# Fitting a minibinder to a HicB-like antitoxin

How can a small protein cover exposed hydrophobic side chains while also satisfying the acidic and polar groups beside them? That is the problem posed by this site on a bacterial HicB-like antitoxin domain-containing protein, approached here with a 75-residue minibinder. Nothing is measured in a laboratory: structures and outcomes alike are computed.

Target sequence: MLKSLLPIMIEKDEDGVYVVECPVFSGCYSQGKTMDEALKNIKEVITICLEEKENKKILKDYHPKELSFLTLSYA

Starting binder: SRRLLRYALEFLKSEEQEERLIAKVKEYVKANPTGSVKEITREIMKELRKDPLFADVKLVQLYVIVFAFVAEERR

Here is the predicted structure of the unmutated complex.
């Protein structure tokens, strides 16, 4: 079985909660009190996302040559 | 988290959906005070995915919404 590598955006909010998103799929969010918990939780959301045919196709075609993250200052 | 609650409320299409969801979350959390957020969410989903009031909400959206409300109720 082949494992897929998916990007996860992680943000700690003002209440100290880790909010996580998989930007590959629309609406794919979760949260947790720790980073590990949030990552475990979003895996279930990803599983639910992949029940949709459209998202299965998106995952099958997801092969970025490079993945980079930046923060941009905006004023 | 408050951020995910705001996100979740954008997907509900009526006050009736919101009221029913909040009532179910309170009911299930009260019935299982030691259950994890994920476990309680799964139980609620078994009922809500059959509820015609939520037929116009995608499964993953409903899961993310319920999870966010359960997490808040358990705070």
């Amino acid at each position: 079985m082949l494992k897929s590598l998916l990007p996860i955006m992680i943000e700690k909010d003002e209440d100290g909660v880790y909010v996580v998103e998989c930007p590959v799929f629309s609406g794919c969010y979760s949260q947790g009190k720790t980073m590990d918990e949030a990552l475990k939780n979003i895996k279930e959301v990803i599983t639910i996302c992949l029940e949709e045919k459209e998202n299965k196709k998106i995952l099958k075609d997801y092969h970025p040559k490079e993945l980079s993250f930046l923060t941009l200052s905006y004023a | 988290s408050r951020r995910l609650l705001r996100y979740a409320l954008e997907f509900l299409k009526s006050e009736e959906q919101e009221e029913r969801l909040i009532a179910k979350v309170k009911e299930y959390v009260k019935a299982n005070p030691t259950g994890s957020v994920k476990e309680i969410t799964r139980e609620i989903m078994k009922e809500l995915r059959k509820d015609p009031l939520f037929a116009d909400v995608k499964l993953v959206q409903l899961y993310v919404i319920v999870f966010a409300f359960v997490a808040e109720e358990r705070r």

The binder's first helix lies against target strands carrying E11, V19, Y29 and Q31. Its third and fourth helices meet a target helix carrying N41, E44, V45 and I48.

Each candidate applies swaps to the reference, meaning the best design so far, and is compared with it. Residues belong to the binder unless identified as the target's.

## The fourth helix and its neighbours

Problem: Is R2→D/R42→L/K58→L/F67→G a gain or a loss for binding?

Solution: A large predicted loss, with no reliable placement of the binder. In the reference, R2 pairs with target E14 and D15, R42 with target E44, and K58 with target E52, while F67 rests on target Q31 and N41. Removing the positive charges and the ring together probably costs both attraction and packing.

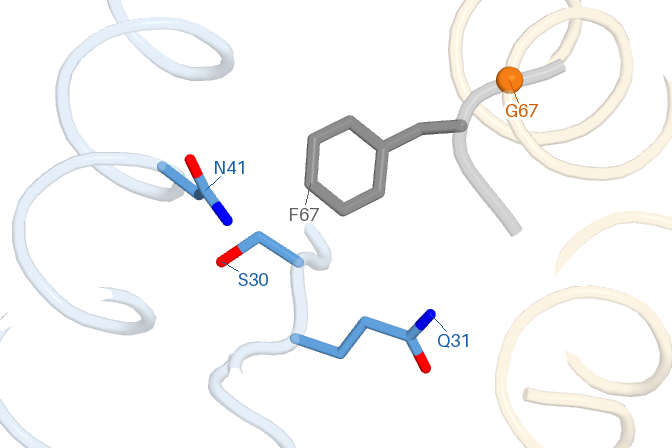
F67→G near target S30, Q31 and N41, with the old side chain gray, the new residue orange and target residues blue. Only one of the repeated predictions is pictured each time, with dashes for its possible hydrogen bonds; the discussion ignores those that don't recur across predictions.

Problem: Does Y63→F undermine what the reference already does well?

Solution: Yes, it undermines predicted binding. The ring still covers target V45 and I48, but loses its hydrogen bond and packing with target E44. The hydroxyl appears useful in this setting.

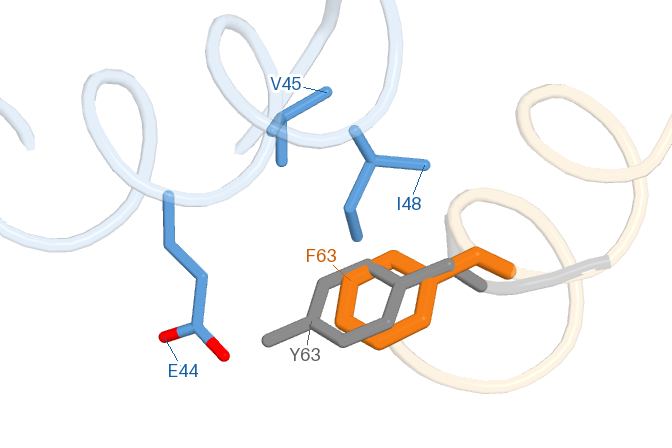
Y63→F beside target E44, V45 and I48.

Problem: Does K38→E/L59→P/V60→S/F67→D favour or disfavour binding?

Solution: It strongly disfavours modelled binding, and no dependable complex emerges. K38 normally hydrogen-bonds to target N41, while L59 and V60 cover target I48. Acid placed near target E44, lost hydrophobic surface and a proline in the helix could each contribute.

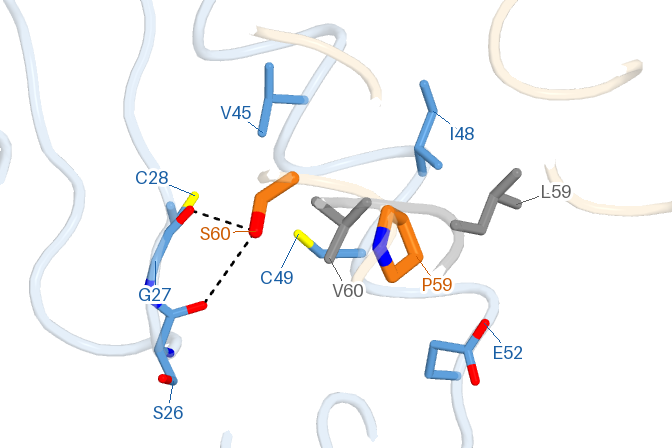
V60→S and L59→P near target V45, I48, C49 and E52.

Problem: Does F67→W improve or worsen binding?

Solution: It worsens predicted binding and leaves the binder's position uncertain. Phenylalanine fits against target Q31 and N41, where the larger indole may lack room.

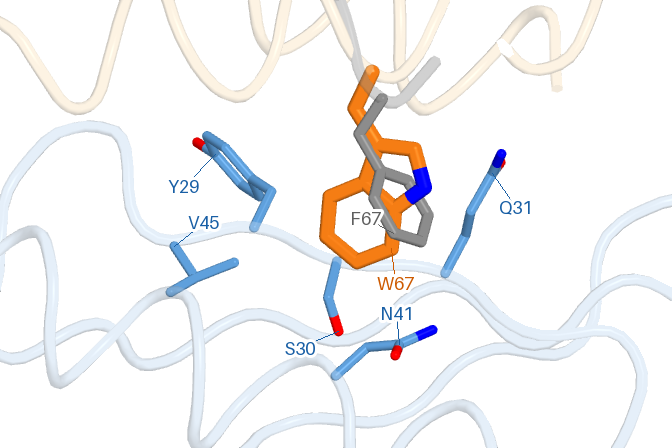
F67→W near target Y29, Q31 and N41.

## The first helix and the aromatic contacts

Problem: Does R3→K/Y7→R/K38→R/F67→D outperform the reference?

Solution: No, it is predicted to underperform. K3 keeps the salt bridge to target E11, and R7 joins it. R38 pairs with target E44 but gives up target N41, while D67 trades ring packing for a hydrogen bond to target S30. The new polar contacts apparently fail to repay those losses.

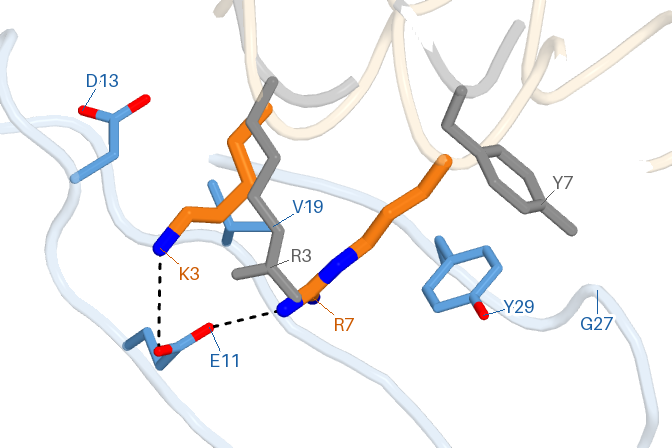
Y7→R and R3→K near target E11, V19 and Y29.

Problem: Does S1→T/Y7→Q/R42→K/Y63→F leave binding better or worse?

Solution: Much worse in the prediction, with no settled arrangement. The swaps remove the ring lying on target Y29 and the hydroxyl bonded to target E44, and add a branch beside target V17. Their separate costs are unknown.

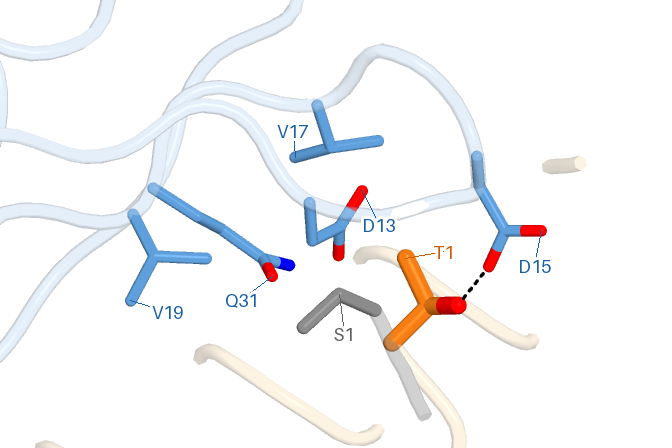
S1→T near target D13, V17 and Q31.

Problem: Would you call R2→K/Y7→R/R42→K/Y63→F a gain or a loss?

Solution: A predicted gain, and all four swaps enter the reference. R7 adds a salt bridge to target E11 while still lying on target Y29, as arginine's flat, charged end allows. K42 keeps the bridge to target E44, F63 loses its hydrogen bond there, and K2 lets go of target E14 and D15. R7 is a plausible contributor, but no candidate isolates it, and the contacts do not explain why F63, costly alone, is acceptable here.

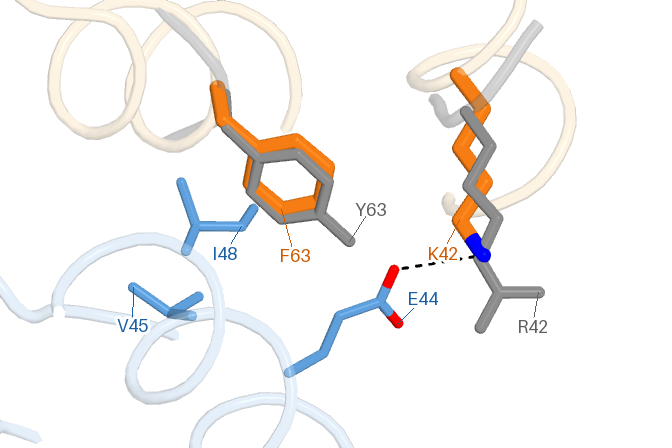
Y63→F and R42→K beside target E44, V45 and I48.

Problem: Does R7→V/F11→Q/F63→W/F67→I undermine the new reference?

Solution: Yes, predicted binding falls sharply, without a credible docking position. Valine cannot replace R7's bridge to target E11, and glutamine removes the F11 ring from target G27 and Y29. Reshaping positions 63 and 67 may disturb packing further.

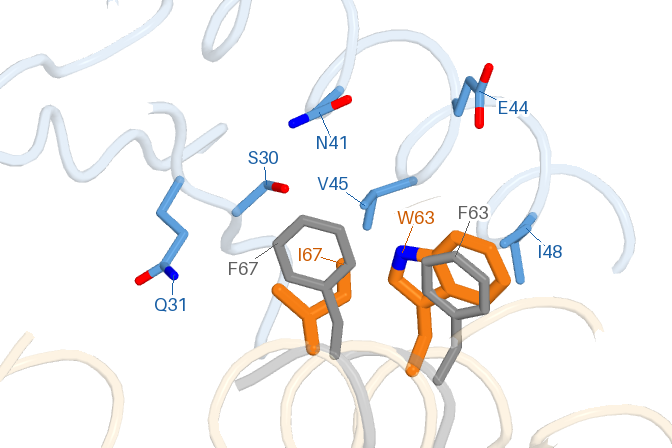
F63→W and F67→I near target Q31, N41, V45 and I48.

Problem: Is binding favoured or disfavoured by R3→H/R7→H/K42→N/F67→A?

Solution: Strongly disfavoured in the computation, which cannot place the binder reliably. Shorter, largely neutral side chains replace those bridging to target E11 and E44, and alanine offers target Q31 little surface. Lost charge pairing is probably part of the cost.

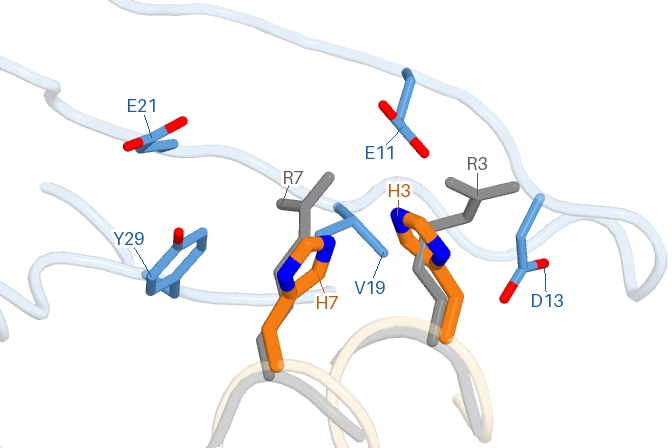
R3→H and R7→H near target E11, V19 and Y29.

Problem: Is binding improved or worsened by F11→H/R20→K/F63→Y/F67→D?

Solution: Worsened, as modelled. Y63 regains its hydrogen bond to target E44, but H11 leaves target G27 and Y29 and only grazes target S26. D67 exchanges packing on target Q31 for a hydrogen bond to target S30. S1 and K38 also lose contacts, while position 20 has no lasting contact either way. Losing the phenyl rings at 11 and 67 seems to outweigh the restored hydroxyl.

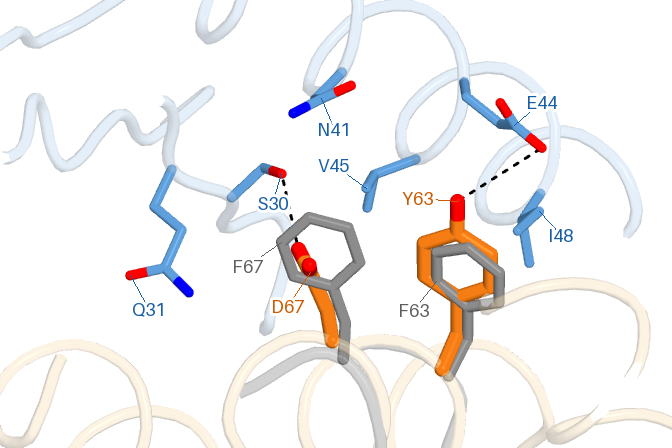
F63→Y and F67→D near target S30, Q31, E44 and I48.

## The strand face and the flanks of the target helix

Problem: Does L4→K/K38→R/V64→I/A71→M outperform the reference?

Solution: No, it is expected to bind far less well, and its placement is unresolved. L4 sits on target Y29, S30 and Q31, and V64 on target Y29 and V45, whereas A71 merely brushes target Q31. Burying a charge at position 4 is one likely penalty, and extra bulk elsewhere may add to it.

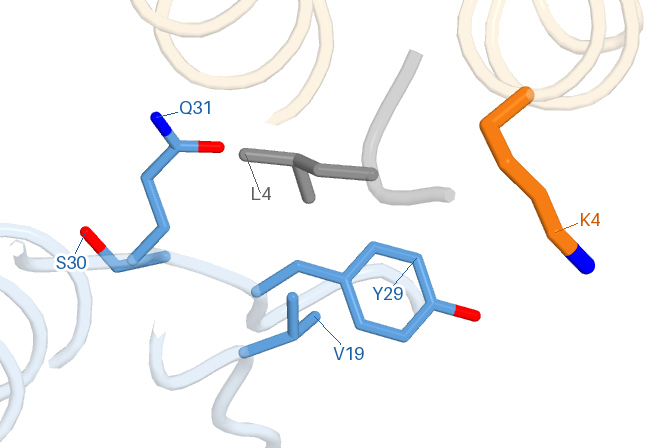
L4→K, laid onto the earlier design's pose, near target V19, Y29, S30 and Q31.

Problem: Is binding better or worse with L4→Q/F11→Y/L59→E/F63→V?

Solution: Far worse by prediction, with no trustworthy complex. Side chains facing target Y29 become more polar, and the one covering target V45 and I48 shrinks. E59 may also repel target E51.

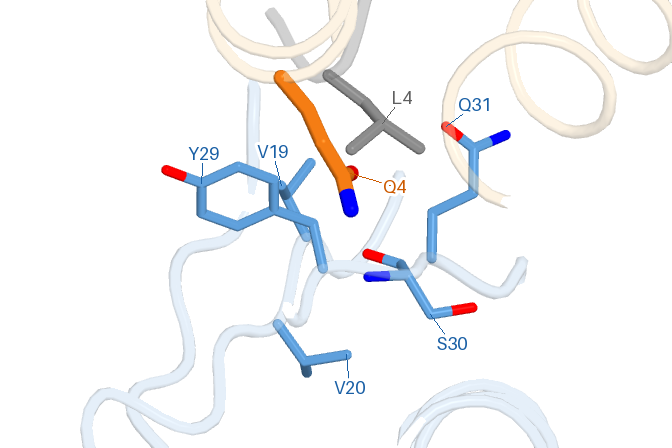
L4→Q, overlaid on the earlier design's pose, near target V19, Y29 and Q31.

Problem: Does K38→Y amount to a gain or a loss?

Solution: A large predicted loss, and this swap alone leaves the docking uncertain. Lysine hydrogen-bonds to target N41 and lies along target E44, pairing with its charge. A rigid, neutral ring presumably cannot reproduce that combination.

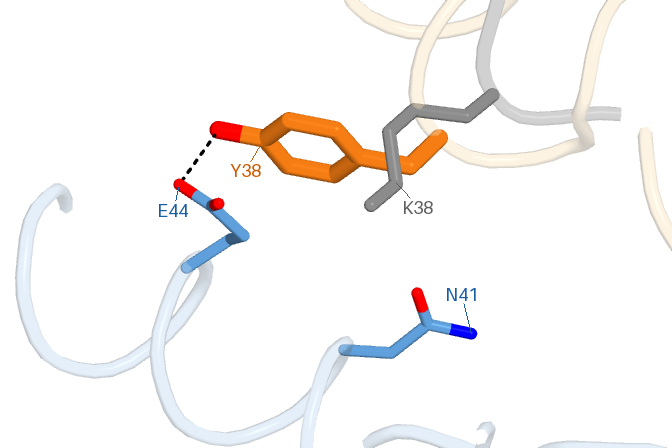
K38→Y beside target N41 and E44.

Problem: Does L59→K undermine the reference's strengths?

Solution: No, it builds on them, improving predicted binding, and K59 is carried forward. Like leucine, lysine rests on target I48, but it also packs against target E51 and forms a salt bridge with it. A hydrocarbon stem with a charged tip seems well suited to this border between hydrophobic and acidic surface.

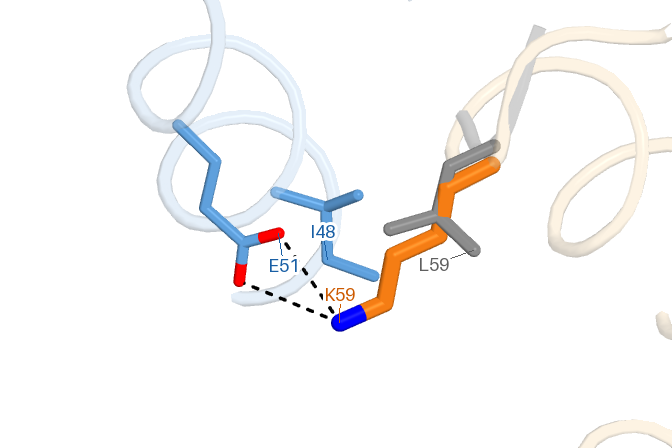
L59→K beside target I48 and E51.

## The chain ends

Problem: Does S1→N/L4→K/K38→Q/R75→K work for or against binding?

Solution: Strongly against it in the prediction, with no well-defined placement. In the reference, S1 touches target V17 and hydrogen-bonds to target D13 and, through backbone, target Q31. Altering it, charging position 4 and neutralising position 38 could all hurt. Any effect on position 75's bridge to target D15 cannot be separated out.

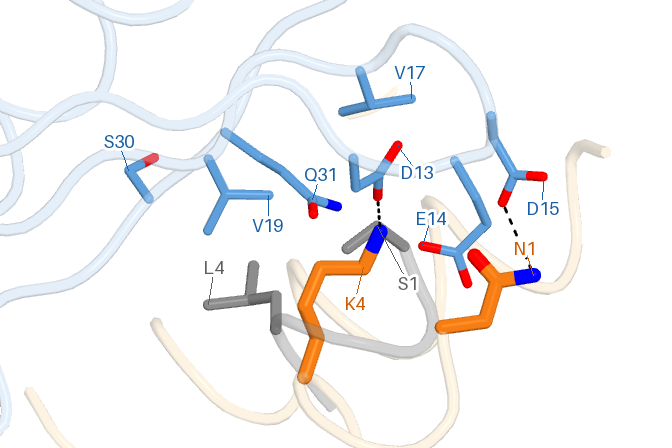
L4→K and S1→N near target D13, V17, V19 and Q31.

Problem: Does R75→S improve or worsen binding?

Solution: Neither; it is predicted to be about neutral, so the reference keeps R75. The salt bridge to target D15 disappears, as does F67's contact with target Q31. A bridge at an exposed, probably mobile chain end may be worth little.

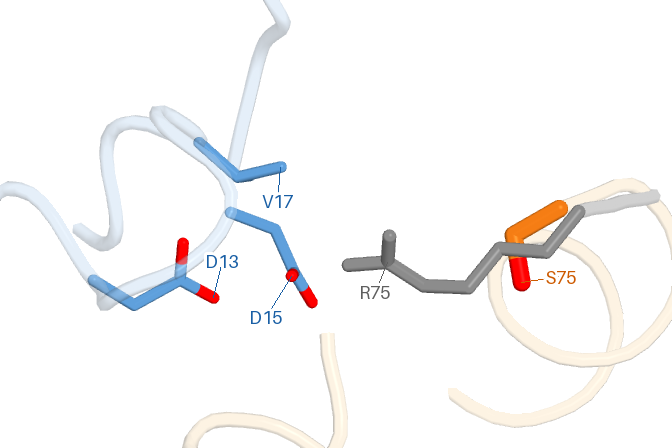
R75→S near target D13, D15 and V17.

Problem: Does S1→V/R3→H/R7→T/K38→N bind better than the reference?

Solution: No, its computed binding is far poorer, and the binder sits differently. V1, H3 and T7 now meet the target helix around N41, E44 and I48, while N38 hydrogen-bonds to the backbone of target S26. The lost contacts, including the bridges to target E11, may have helped set the orientation.

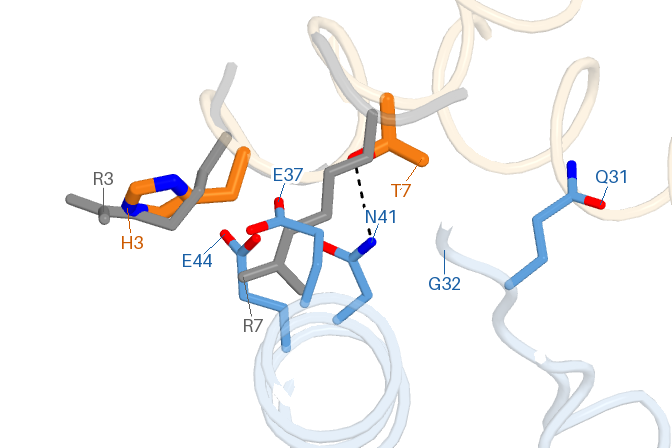
R7→T and R3→H near target Q31, N41 and E44, with the old binder laid onto the new pose.

## The middle of the target helix

Problem: Does L4→A/K58→R/F63→R/V64→M leave binding better or worse?

Solution: Much worse, as predicted. A4 scarcely reaches target Q31, and neither R63 nor M64 retains contact with target V45. R58 preserves the bridge to target E52, but as R63 pairs with target E44, K42 loses that partner. The candidate seems to surrender packing merely to rearrange its charge pairs.

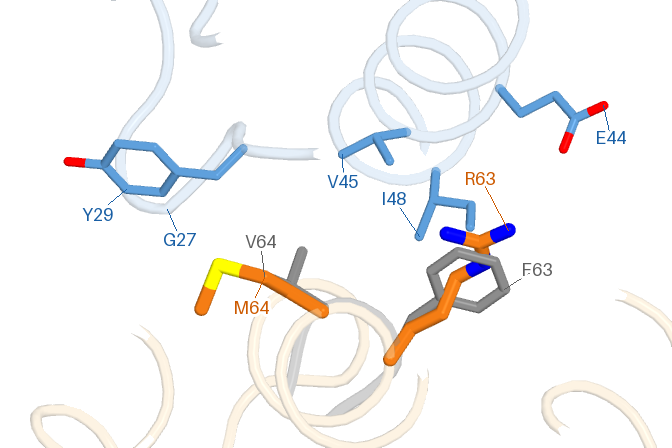
F63→R and V64→M near target Y29, E44, V45 and I48.

Problem: Is K38→V a gain or a loss for binding?

Solution: A large modelled loss. Valine still touches target E44, but cannot form the salt bridge or hydrogen-bond to target N41, and K58 also loses its bridge to target E52. Packing alone appears insufficient at position 38.

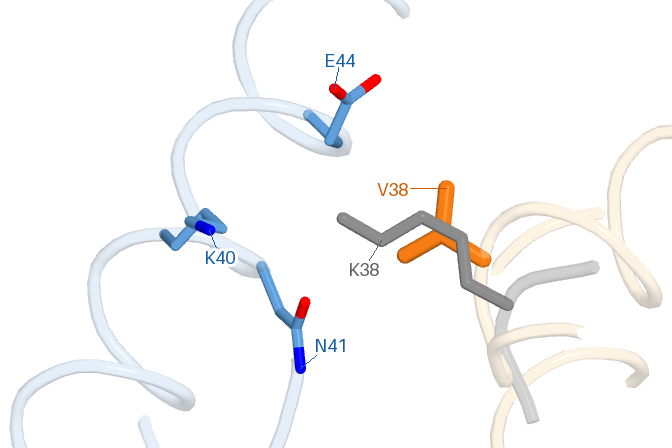
K38→V beside target K40, N41 and E44.

## The whole interface

The best design carries R2→K/Y7→R/R42→K/L59→K/Y63→F. It is predicted to bind far better than the start, with a confidently modelled interface.

Final binder: SKRLLRRALEFLKSEEQEERLIAKVKEYVKANPTGSVKEITKEIMKELRKDPLFADVKKVQLFVIVFAFVAEERR

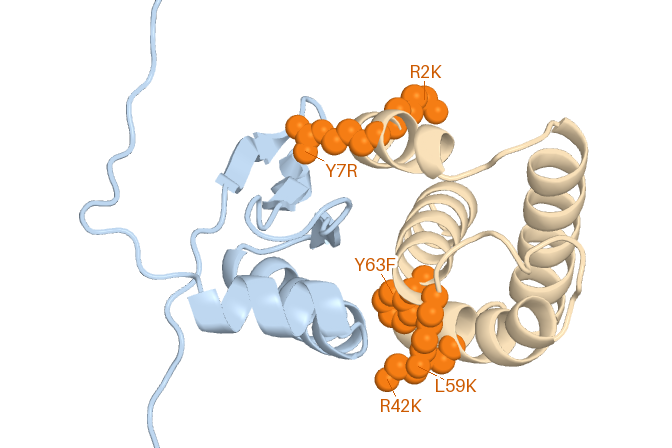
The final complex, with the target pale blue, the binder pale orange and side chains that differ from the start as orange spheres.

The predictions favour a closely fitted hydrophobic centre: L4, F11 and V64 around target Y29, V60 and F63 on target I48, and F67 against target Q31 and N41. Tryptophan at 67 is disfavoured on its own, while the evidence against shrinking or charging this centre comes from combined swaps. Position 63 suits a six-membered aromatic ring, with tyrosine preferred in the only isolated comparison.

Around that centre, the predictions favour long, positive side chains: R3 and R7 at target E11, K38 and K42 at target E44, K59 at target E51, and K58 at target E52. The clearest cases are the lysines at 38 and 59, which combine packing with charge pairing. A small, polar S1 accompanies the best designs, though it is never tested alone, and R75 appears dispensable. For predicted binding, avoid replacing K38, placing acids against the acidic rim, or giving up central packing for an extra polar contact.